# Substitutions in an antibody Fv against a Chloroflexota transcriptional regulator

The target is a transcriptional regulator from a Chloroflexota bacterium.

Target sequence: MRRPAYNRTDFDHFARVLIGRWEFAVELQARWESFDGEQHAVLTEDWPVNNDIHQNLADYVAGHELTEDQEAQWSKLNKLVAEHTEALRKMGYRVRIPKVGKERAVA

Starting Fv, with each chain numbered sequentially: VH: EVQLQQSGPELVKPGASVKMSCKASGYTFTNYTMHWVKQKPGQGLEWIGYIVPLKGDTKYNEKFKGKATLTSDKSSSTAYMELSSLTSEDSAVYYCARGRFMAYWGQGTLVTVSA VL: DIVMTQSPATLSVTPGDRVSLSCRASQSISYDLHWYRQKSHESPRLLIKYAKLLDSGIPSRFSGSGSGSDFTLSINSVEPEDVGVYYCQNGKKYPLTFGSGTKLEIK

Co-folded model of the target and the binder:
């Protein structure tokens, strides 16, 4: 089963969504004692969905030249991922890094 | 394998209370929301509320506040729902389901309220 | 509360037909819309999450589209096993709410 390819509007939308989800998870980690359990549970449930979104974005990048705005969002997302993946994994989130063909990921 | 095993059917009288269970296996019980859903015979689905076993957080549909009480036991990986002051309107199948997009459902507990 | 309106109430089809089931939310729920099928005497089963993402093990003949307040579930070639009641669910705001269902039956 092949996933539907993202068009430009899909990329713009889901890049914002995924960045927001990563930023929220990072905030939850930083304020663990004050966050309610529902927020943690939703992130746990949703992480496989986040992985699929990230892979779809990576597939888009592999097949398109990005606009300046898209490049900024992609770079911001991958910086969050590089900085926080291990911490989020320790919290129990099943983070999976997408395959980006032969392109080097910006660390 | 994720499984949600619910307690058996209940035949109860008006005014009584009933407490049903949903035993979870195959995942980390404390890290997911557990939802409860009502379905009257031949009718649609109605969300009752959730519990998060990690801290015991609950949220209820206003329609079920005072009617349903959600609890859980982390050591047995079991969620519970108690229905109080039963009437014929409470006769239904009650499901537990894991997660906000309910990827896993129990088999349902039939409650029949009969005078 | 967000009211979910499904149409048609009943859909009678011949195997092989392409069908579309409509779901409308009384206010925007973005993409937080989930679809379920309930076969007779069974628990509901998740088909599609977040409007477009097939759940694991769901055949590719199922697809979802839409966002905001108007959503569609499509089956591109109905099979006899697809008989049942289909429900959409608001997953955006509490209380979570379901549509009244579309019954799919074979002529």
């Amino acid at each position: 089963m092949r996933r539907p390819a993202y068009n430009r509007t899909d990329f713009d939308h889901f890049a914002r969504v995924l960045i927001g989800r990563w930023e929220f998870a990072v905030e939850l980690q930083a304020r663990w004692e004050s966050f309610d359990g529902e927020q943690h549970a939703v992130l746990t449930e949703d992480w496989p969905v986040n992985n699929d979104i990230h892979q779809n974005l990576a597939d888009y990048v592999a097949g398109h030249e990005l606009t300046e705005d898209q490049e900024a969002q992609w770079s911001k997302l991958n910086k969050l991922v590089a900085e926080h993946t291990e911490a989020l994994r320790k919290m129990g989130y099943r983070v999976r890094i997408p395959k980006v063909g032969k392109e080097r990921a910006v660390a | 394998e994720v499984q949600l095993q619910q307690s058996g059917p209940e035949l109860v009288k008006p005014g009584a209370s009933v407490k049903m269970s949903c035993k979870a296996s195959g995942y980390t019980f404390t890290n997911y929301t557990m939802h409860w859903v009502k379905q009257k015979p031949g009718q649609g689905l109605e969300w009752i509320g959730y519990i998060v076993p990690l801290k015991g957080d609950t949220k209820y549909n206003e329609k079920f506040k005072g009617k349903a009480t959600l609890t859980s036991d982390k050591s047995s990986s079991t969620a519970y729902m108690e229905l109080s002051s039963l009437t014929s309107e409470d006769s239904a199948v009650y499901y537990c389901a894991r997660g906000r997009f309910m990827a896993y459902w129990g088999q349902g507990t039939l409650v029949t309220v009969s005078a | 509360d967000i009211v979910m309106t499904q149409s048609p109430a009943t859909l009678s089809v011949t195997p092989g037909d392409r069908v579309s089931l409509s779901c409308r939310a009384s206010q925007s729920i973005s993409y937080d819309l989930h679809w379920y099928r309930q076969k007779s005497h069974e628990s509901p089963r998740l088909l599609i999450k977040y409007a477009k993402l097939l759940d694991s093990g769901i055949p590719s003949r199922f697809s979802g589209s839409g966002s905001g307040s108007d959503f569609t579930l499509s089956i591109n070639s109905v099979e006899p096993e697809d008989v049942g009641v289909y429900y959409c669910q608001n997953g955006k705001k509490y209380p979570l709410t379901f549509g009244s269902g579309t019954k799919l039956e074979i002529k």

All structures and binding effects described here are predicted by computation, not measured.

## Step 1

Would heavy Leu54→Arg be expected to strengthen the binder's grip on the target?

Result: Yes, predicted binding strengthens, and this variant becomes the incumbent, the best design so far.

In CDR-H2, heavy Leu54 only grazes target His40, and arginine finds no lasting partner. Elsewhere, light Tyr31 trades its contact with target Val17 for one with Phe14. The contacts do not clearly explain the gain, though a positive charge may suit the acidic target surface nearby.

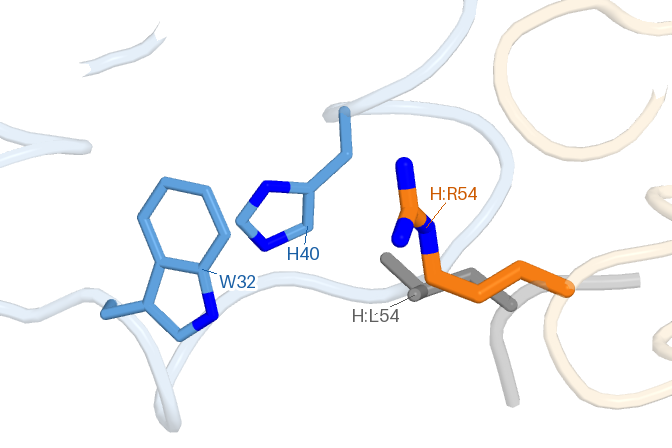
Heavy Leu54→Arg near target Trp32 and His40, with the old side chain in gray, the new one in orange and target residues in blue. The close-ups each come from a single predicted structure, whose polar contacts are dashed; some don't hold up in repeat predictions, and the text doesn't count them.

## Step 2

How does the light Asp55→Val variant stack up against the incumbent on predicted binding?

Result: Far behind it, so the aspartate stays.

Light Asp55, in CDR-L2, merely brushes target Met1, yet with valine the binder cannot be placed on the target with confidence. So faint a contact does not account for this. Perhaps the aspartate supports its own loop in a way that a branched, nonpolar side chain cannot.

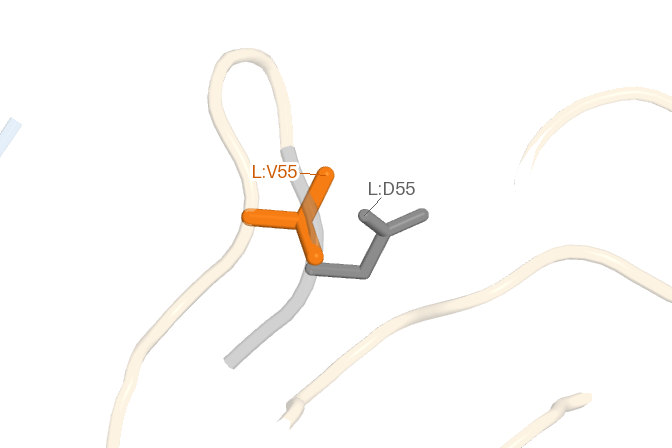
Light Asp55→Val, with no target residue close enough to be drawn.

## Step 3

Is predicted binding lost with heavy Tyr32→Phe + light Tyr31→Ile + light Tyr50→Leu?

Result: Yes, it declines sharply, and the incumbent stands.

All three tyrosines touch the target. Heavy Tyr32 (CDR-H1) rests against target Thr44 and Glu45, and light Tyr31 (CDR-L1) against His13 and Phe14. Light Tyr50 (CDR-L2) hydrogen-bonds to target Asp46 and leans on Val49. The replacements remove every hydroxyl and two of the rings, and no reliable pose emerges. The loss cannot be assigned to any one of them.

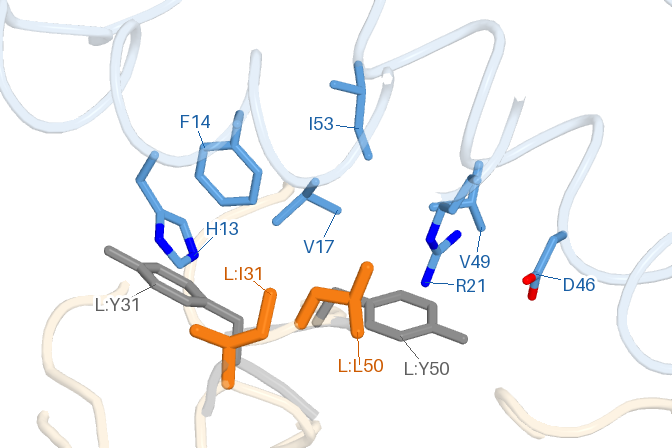
Light Tyr31→Ile + light Tyr50→Leu among target His13, Phe14, Val17, Arg21, Asp46, Val49 and Ile53.

## Step 4

Is the light Ser30→Tyr + light Tyr31→Phe + light Tyr50→Lys variant predicted to be a stronger or weaker binder than the incumbent?

Result: Much weaker in the model, and it is set aside.

Light Ser30, in CDR-L1, only skims target His13, and tyrosine adds considerable bulk there. Phenylalanine keeps the ring of light Tyr31 but lacks its hydroxyl. Lysine at light 50 could in principle pair with target Asp46, but it also brings a positive charge near Arg21. The binder's placement becomes uncertain, so these possible causes cannot be separated.

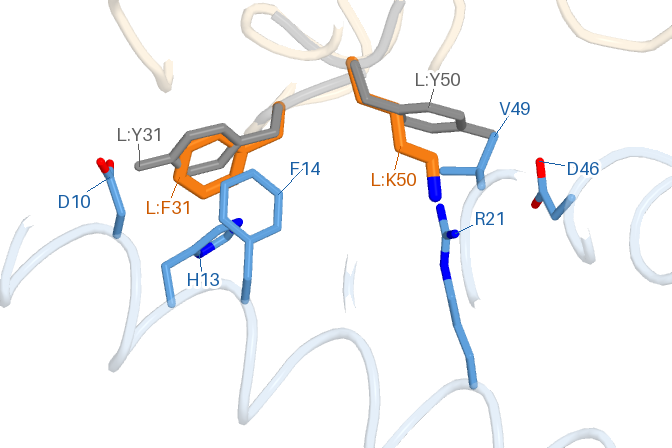
Light Tyr50→Lys + light Tyr31→Phe, laid onto the earlier pose, with target Asp10, His13, Phe14, Arg21, Asp46 and Val49.

## Step 5

Would you estimate that light Leu53→Val improves, impairs or maintains binding?

Result: It likely impairs binding severely, and the leucine is kept.

Light Leu53, in CDR-L2, lightly touches target Tyr6, Val49, Ile53 and Asn56. With valine, no dependable complex is predicted. Valine is shorter and branches closer to the backbone, so it may fit this largely nonpolar patch poorly, although such light contacts hardly explain so large a drop.

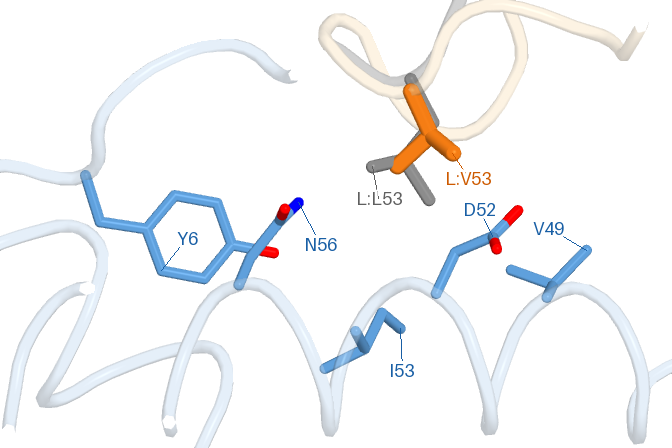
Light Leu53→Val beside target Tyr6, Val49, Asp52, Ile53 and Asn56.

## Step 6

Is modelled binding enhanced by heavy Phe101→Tyr + light Tyr50→Met + light Ala51→Gly?

Result: Yes, it is enhanced, and all three substitutions enter the incumbent.

Heavy Phe101, in CDR-H3, lies against target Glu45 and Val49. Tyrosine keeps the Val49 contact, settles against Asp46 and hydrogen-bonds to both Arg21 and Asp46. Light 50 gives up its own bond to Asp46 and its contact with Val49, and the flexible methionine meets target Phe14. Light 51, also in CDR-L2, makes no lasting contact before or after.

Elsewhere, heavy Tyr50 gains a hydrogen bond to target Glu38 while light Tyr94 loses one, and heavy Arg54 meets target Phe35. Plausibly, heavy 101 takes over the polar role and frees light 50 for nonpolar packing, but no substitution is tested alone.

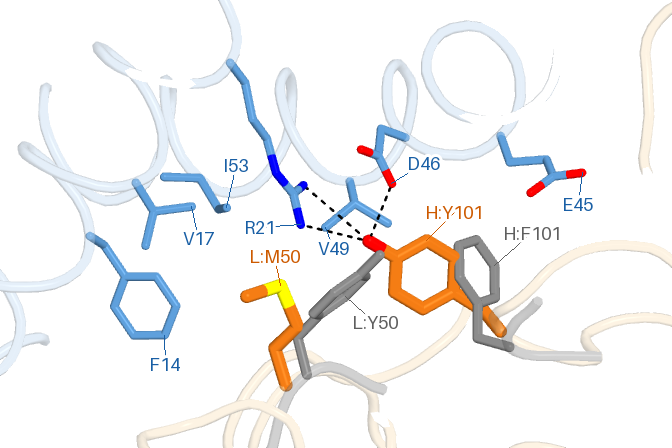
Heavy Phe101→Tyr + light Tyr50→Met with target Phe14, Val17, Arg21, Glu45, Asp46, Val49 and Ile53.

## Step 7

Would heavy Gly99→Asp + heavy Arg100→Asn + light Ser30→Asp tighten the predicted grip on the target?

Result: No, the modelled grip weakens greatly, and the incumbent remains.

Heavy Arg100, in CDR-H3, forms a salt bridge with target Asp46, touches Val42 and hydrogen-bonds through its backbone to Glu45, though it also sits near the positive Arg21. Asparagine cannot form that salt bridge. Next door, heavy Gly99 just reaches target Glu45, so aspartate there risks repulsion. Light 30 adds further negative charge near target His13. No trustworthy pose results, possibly because the binder becomes more negative against an acidic site.

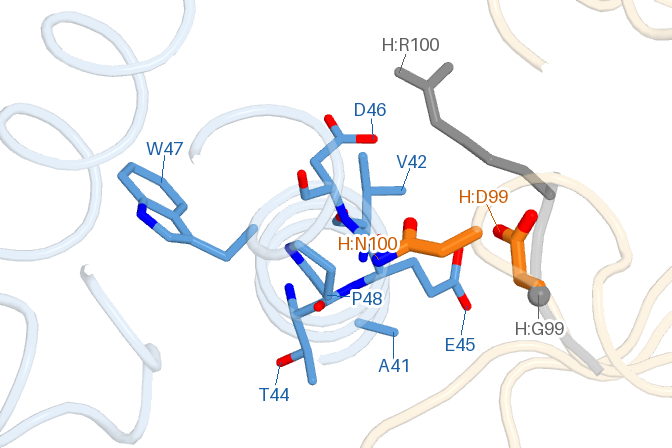
Heavy Arg100→Asn + heavy Gly99→Asp, laid onto the earlier pose, with target Ala41, Val42, Thr44, Glu45, Asp46, Trp47 and Pro48.

## Step 8

Where does light Lys49→Arg + light Leu53→Ala stand relative to the incumbent on computed binding?

Result: Far behind it, and neither substitution is kept.

Light Lys49, a framework residue, lies against target Val49. Arginine preserves this and adds a salt bridge to Asp52. Alanine at light 53, however, loses the contact that leucine now makes with target Ile53, and light Met50 parts from Phe14. The new charge pair apparently cannot make up for the lost nonpolar packing, a reading consistent with valine at light 53 in step 5.

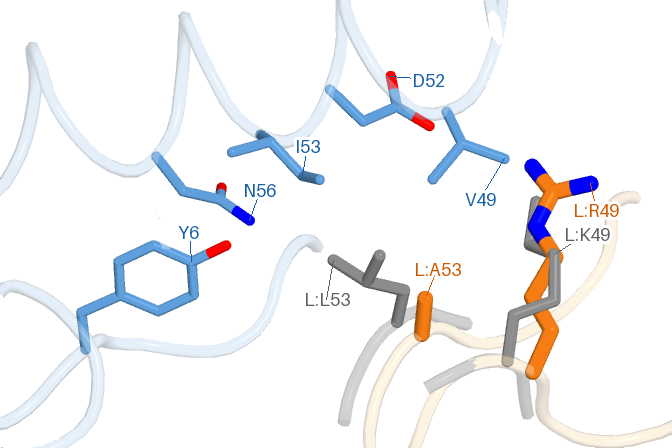
Light Lys49→Arg + light Leu53→Ala with target Tyr6, Val49, Asp52, Ile53 and Asn56.

## Step 9

Does heavy Tyr101→Asn + light Leu54→Ile cost the design any predicted binding?

Result: Yes, it falls steeply, so the incumbent is unchanged.

Asparagine can hydrogen-bond, but it lacks the reach and flat surface that let heavy Tyr101 link target Arg21 and Asp46 while covering Val49. Light Leu54, in CDR-L2, has no lasting target contact. The variant finds no convincing pose. The missing tyrosine is the likelier cause, though the isoleucine could disturb its own loop.

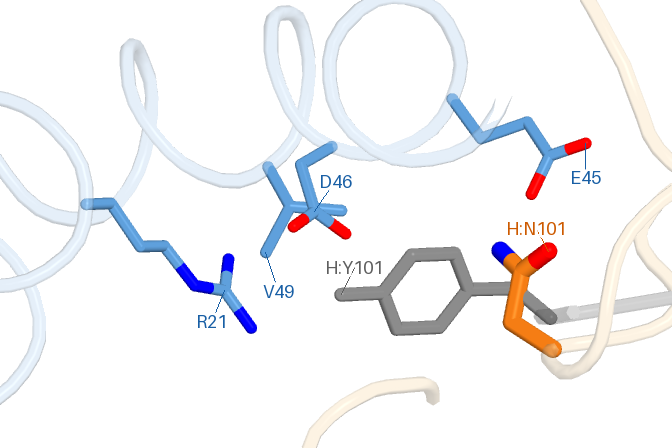
Heavy Tyr101→Asn, laid onto the earlier pose, with target Arg21, Glu45, Asp46 and Val49.

## Step 10

Is the heavy Arg54→Leu + light Leu53→Tyr variant modelled as a stronger or weaker binder than the incumbent?

Result: Weaker by prediction, and it is not adopted.

Heavy 54 touches target Phe35 as either residue. Tyrosine at light 53 keeps the contact with target Ile53, hydrogen-bonds to Tyr6 and spreads across Tyr6, Phe14, Val49 and Asp52. Meanwhile, light Met50 loses target Phe14 and heavy Tyr101 loses its bond to Arg21. The larger ring may gain contacts at its neighbors' expense. Undoing the gain of step 1 could also explain the decline.

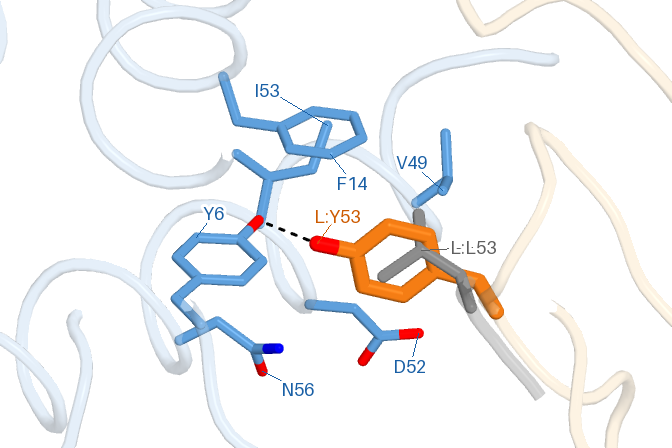
Light Leu53→Tyr among target Tyr6, Phe14, Val49, Asp52, Ile53 and Asn56.

## Step 11

Is heavy Val52→Thr + light Lys49→His likely to improve, impair or maintain binding?

Result: It is expected to impair binding badly, and the incumbent holds.

Heavy Val52, in CDR-H2, rests against target Glu38, and threonine swaps one of its methyl groups for a hydroxyl. Histidine at light 49 is shorter than the lysine that touches target Val49, and is mostly uncharged, which may matter near Asp52. The predicted complex is too uncertain to show which change is responsible.

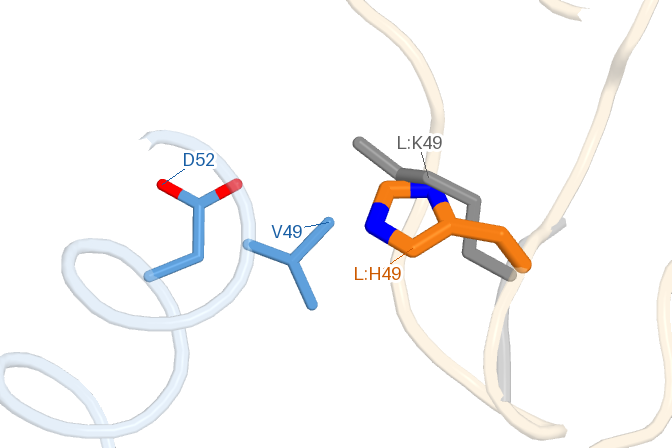
Light Lys49→His, laid onto the earlier pose, with target Val49 and Asp52.

## Step 12

Does heavy Tyr32→Gly + heavy Thr33→Trp enhance predicted binding?

Result: No, it is greatly diminished, and both original residues stay.

These CDR-H1 neighbors both hold target Glu45. Heavy Tyr32 lies across it and Thr44, while heavy Thr33 touches it and hydrogen-bonds to it through side chain and backbone. Afterward, glycine only grazes target Ala41, and tryptophan rests on Val42. Heavy Arg98 picks up a salt bridge to Glu45, but heavy Tyr101 no longer lies against Asp46. Losing the loop's close fit around Glu45 probably outweighs what is gained.

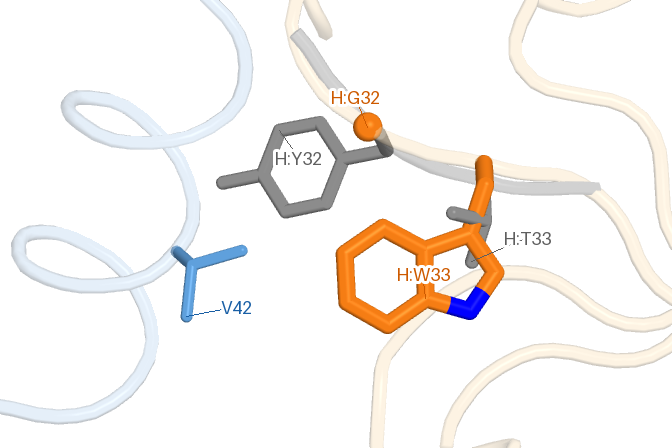
Heavy Thr33→Trp + heavy Tyr32→Gly near target Val42, with the old binder laid onto the new pose.

## Step 13

Would heavy Arg100→Ser + light Tyr31→Trp give a firmer hold on the target in the model?

Result: No, the predicted hold is far weaker, and the variant is dropped.

Serine removes the like-charge approach to target Arg21, but also the salt bridge to Asp46. Light Tyr31 now hydrogen-bonds to target Asp10 while lying against His13 and Phe14, and the bulkier tryptophan has no hydroxyl to offer. No credible pose is found. Both positions have changed in earlier losing variants, but never alone.

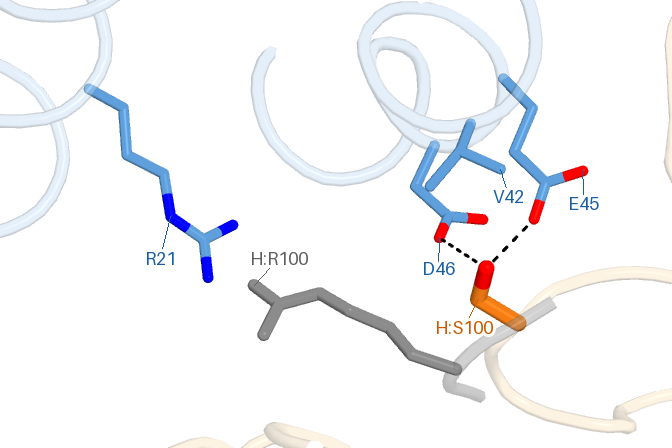
Heavy Arg100→Ser with target Arg21, Val42, Glu45 and Asp46.

## Step 14

How does heavy Tyr101→Asn + light Ser30→Thr + light Leu54→Gly compare with the incumbent on predicted binding?

Result: It trails by a wide margin, and the incumbent continues.

Light Ser30 has only a glancing contact with target His13, and light Leu54 has no stable one, though glycine could loosen its loop. As in step 9, asparagine replaces the ring that serves target Arg21, Asp46 and Val49, and the pose is unreliable. The repeat with different companions strengthens the case for heavy Tyr101 without proving it.

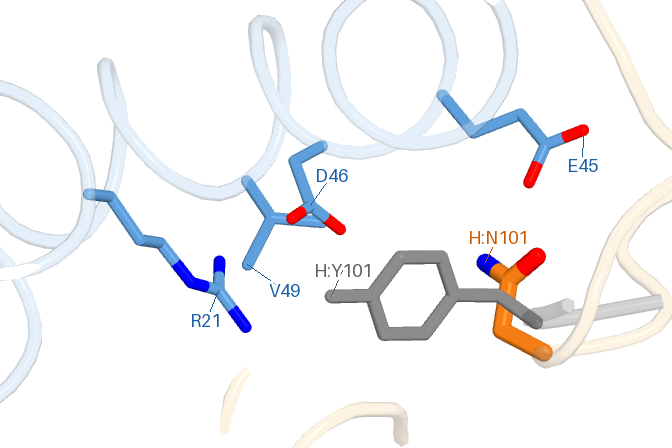
Heavy Tyr101→Asn, laid onto the earlier pose, beside target Arg21, Glu45, Asp46 and Val49.

## Step 15

Is computed binding lost with light Ser30→Asn?

Result: No, it is roughly preserved, and with no clear gain the incumbent keeps serine.

Both side chains just brush target His13. This position at the rim seems to accept another small, neutral, polar residue. That says little about the tyrosine, aspartate and threonine tried there alongside other substitutions.

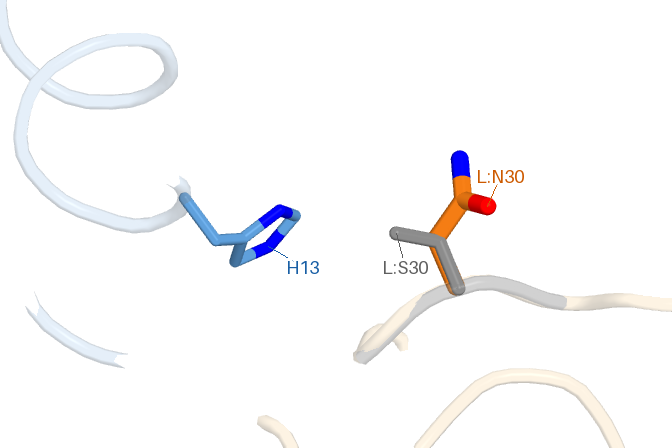
Light Ser30→Asn beside target His13.

## Step 16

Is the heavy Thr33→Arg + light Gly91→Phe variant expected to bind more strongly or more weakly than the incumbent?

Result: More strongly by prediction, and both substitutions are carried forward.

Arginine at heavy 33 gives up threonine's side-chain hydrogen bond to target Glu45 but keeps the backbone one. It stretches along Glu38, Ala41 and Glu45 and forms salt bridges with both glutamates. A long, positive side chain suits this acidic helical surface, offering charge pairing that the tryptophan of step 12 cannot.

Light 91, in CDR-L3, has no lasting target contact as either residue. Elsewhere, light Met50 reaches target Ile53 and light Leu53 reaches Phe14, while heavy Arg54 and Lys55 let go of target Phe35. The arginine is the more obvious explanation, but the phenylalanine may contribute indirectly.

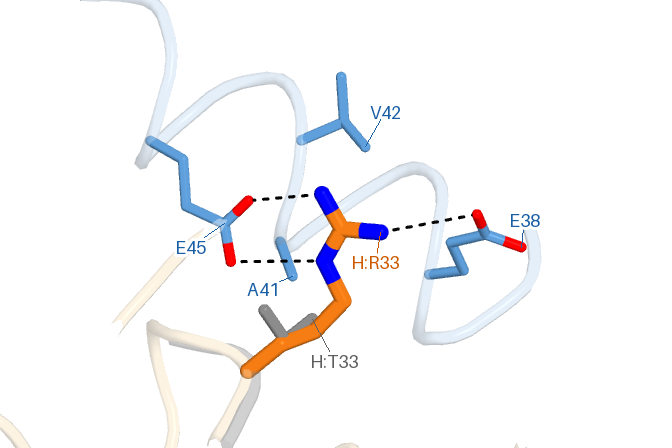
Heavy Thr33→Arg with target Glu38, Ala41, Val42 and Glu45.

## What this target wants from a binder

The step 16 variant is the best design overall, predicted to bind far better than the start and with a confidently modelled interface. It carries heavy Thr33→Arg + heavy Leu54→Arg + heavy Phe101→Tyr + light Tyr50→Met + light Ala51→Gly + light Gly91→Phe.

Final Fv: VH: EVQLQQSGPELVKPGASVKMSCKASGYTFTNYRMHWVKQKPGQGLEWIGYIVPRKGDTKYNEKFKGKATLTSDKSSSTAYMELSSLTSEDSAVYYCARGRYMAYWGQGTLVTVSA VL: DIVMTQSPATLSVTPGDRVSLSCRASQSISYDLHWYRQKSHESPRLLIKMGKLLDSGIPSRFSGSGSGSDFTLSINSVEPEDVGVYYCQNFKKYPLTFGSGTKLEIK

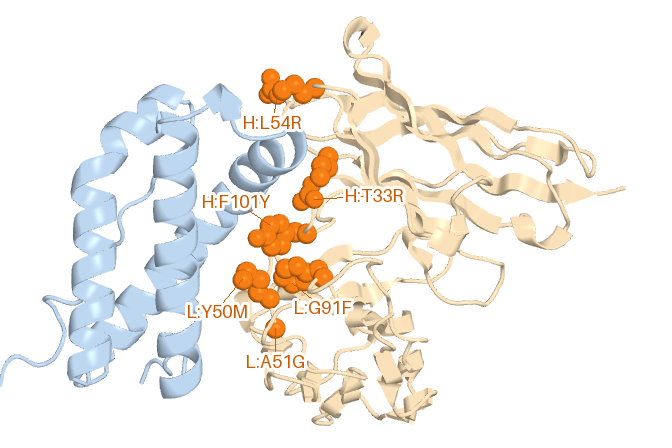
The whole final complex, with the target in pale blue, the binder in pale orange and side chains that differ from the start as orange spheres.

The predictions favor positive side chains facing the acidic residues of this mostly helical site. Heavy Arg33 pairs with target Glu38 and Glu45, heavy Arg100 with Asp46, light Lys49 with Asp52, and light Lys52 with Asp10. Arginine is also preferred to leucine at heavy 54, despite having no steady partner.

They favor tyrosine where a ring can both pack and hydrogen-bond: heavy 101 at target Arg21, Asp46 and Val49, light 31 at Asp10, His13 and Phe14, and heavy 50 at Glu38. Light Tyr94 also bonds to Glu38, and heavy Tyr32 covers Thr44 and Glu45.

Nonpolar side chains complete the modelled interface, with light Met50 against target Phe14 and Ile53, light Leu53 against Phe14, and heavy Val52 against Gly37.

The predictions argue against shortening light Leu53 or putting valine in place of light Asp55, even though that residue hardly meets the target. On the less direct evidence of combined substitutions, they also discourage removing the charge of heavy Arg100, adding acid beside target Glu45, and replacing heavy Tyr32, heavy Tyr101 or light Tyr31.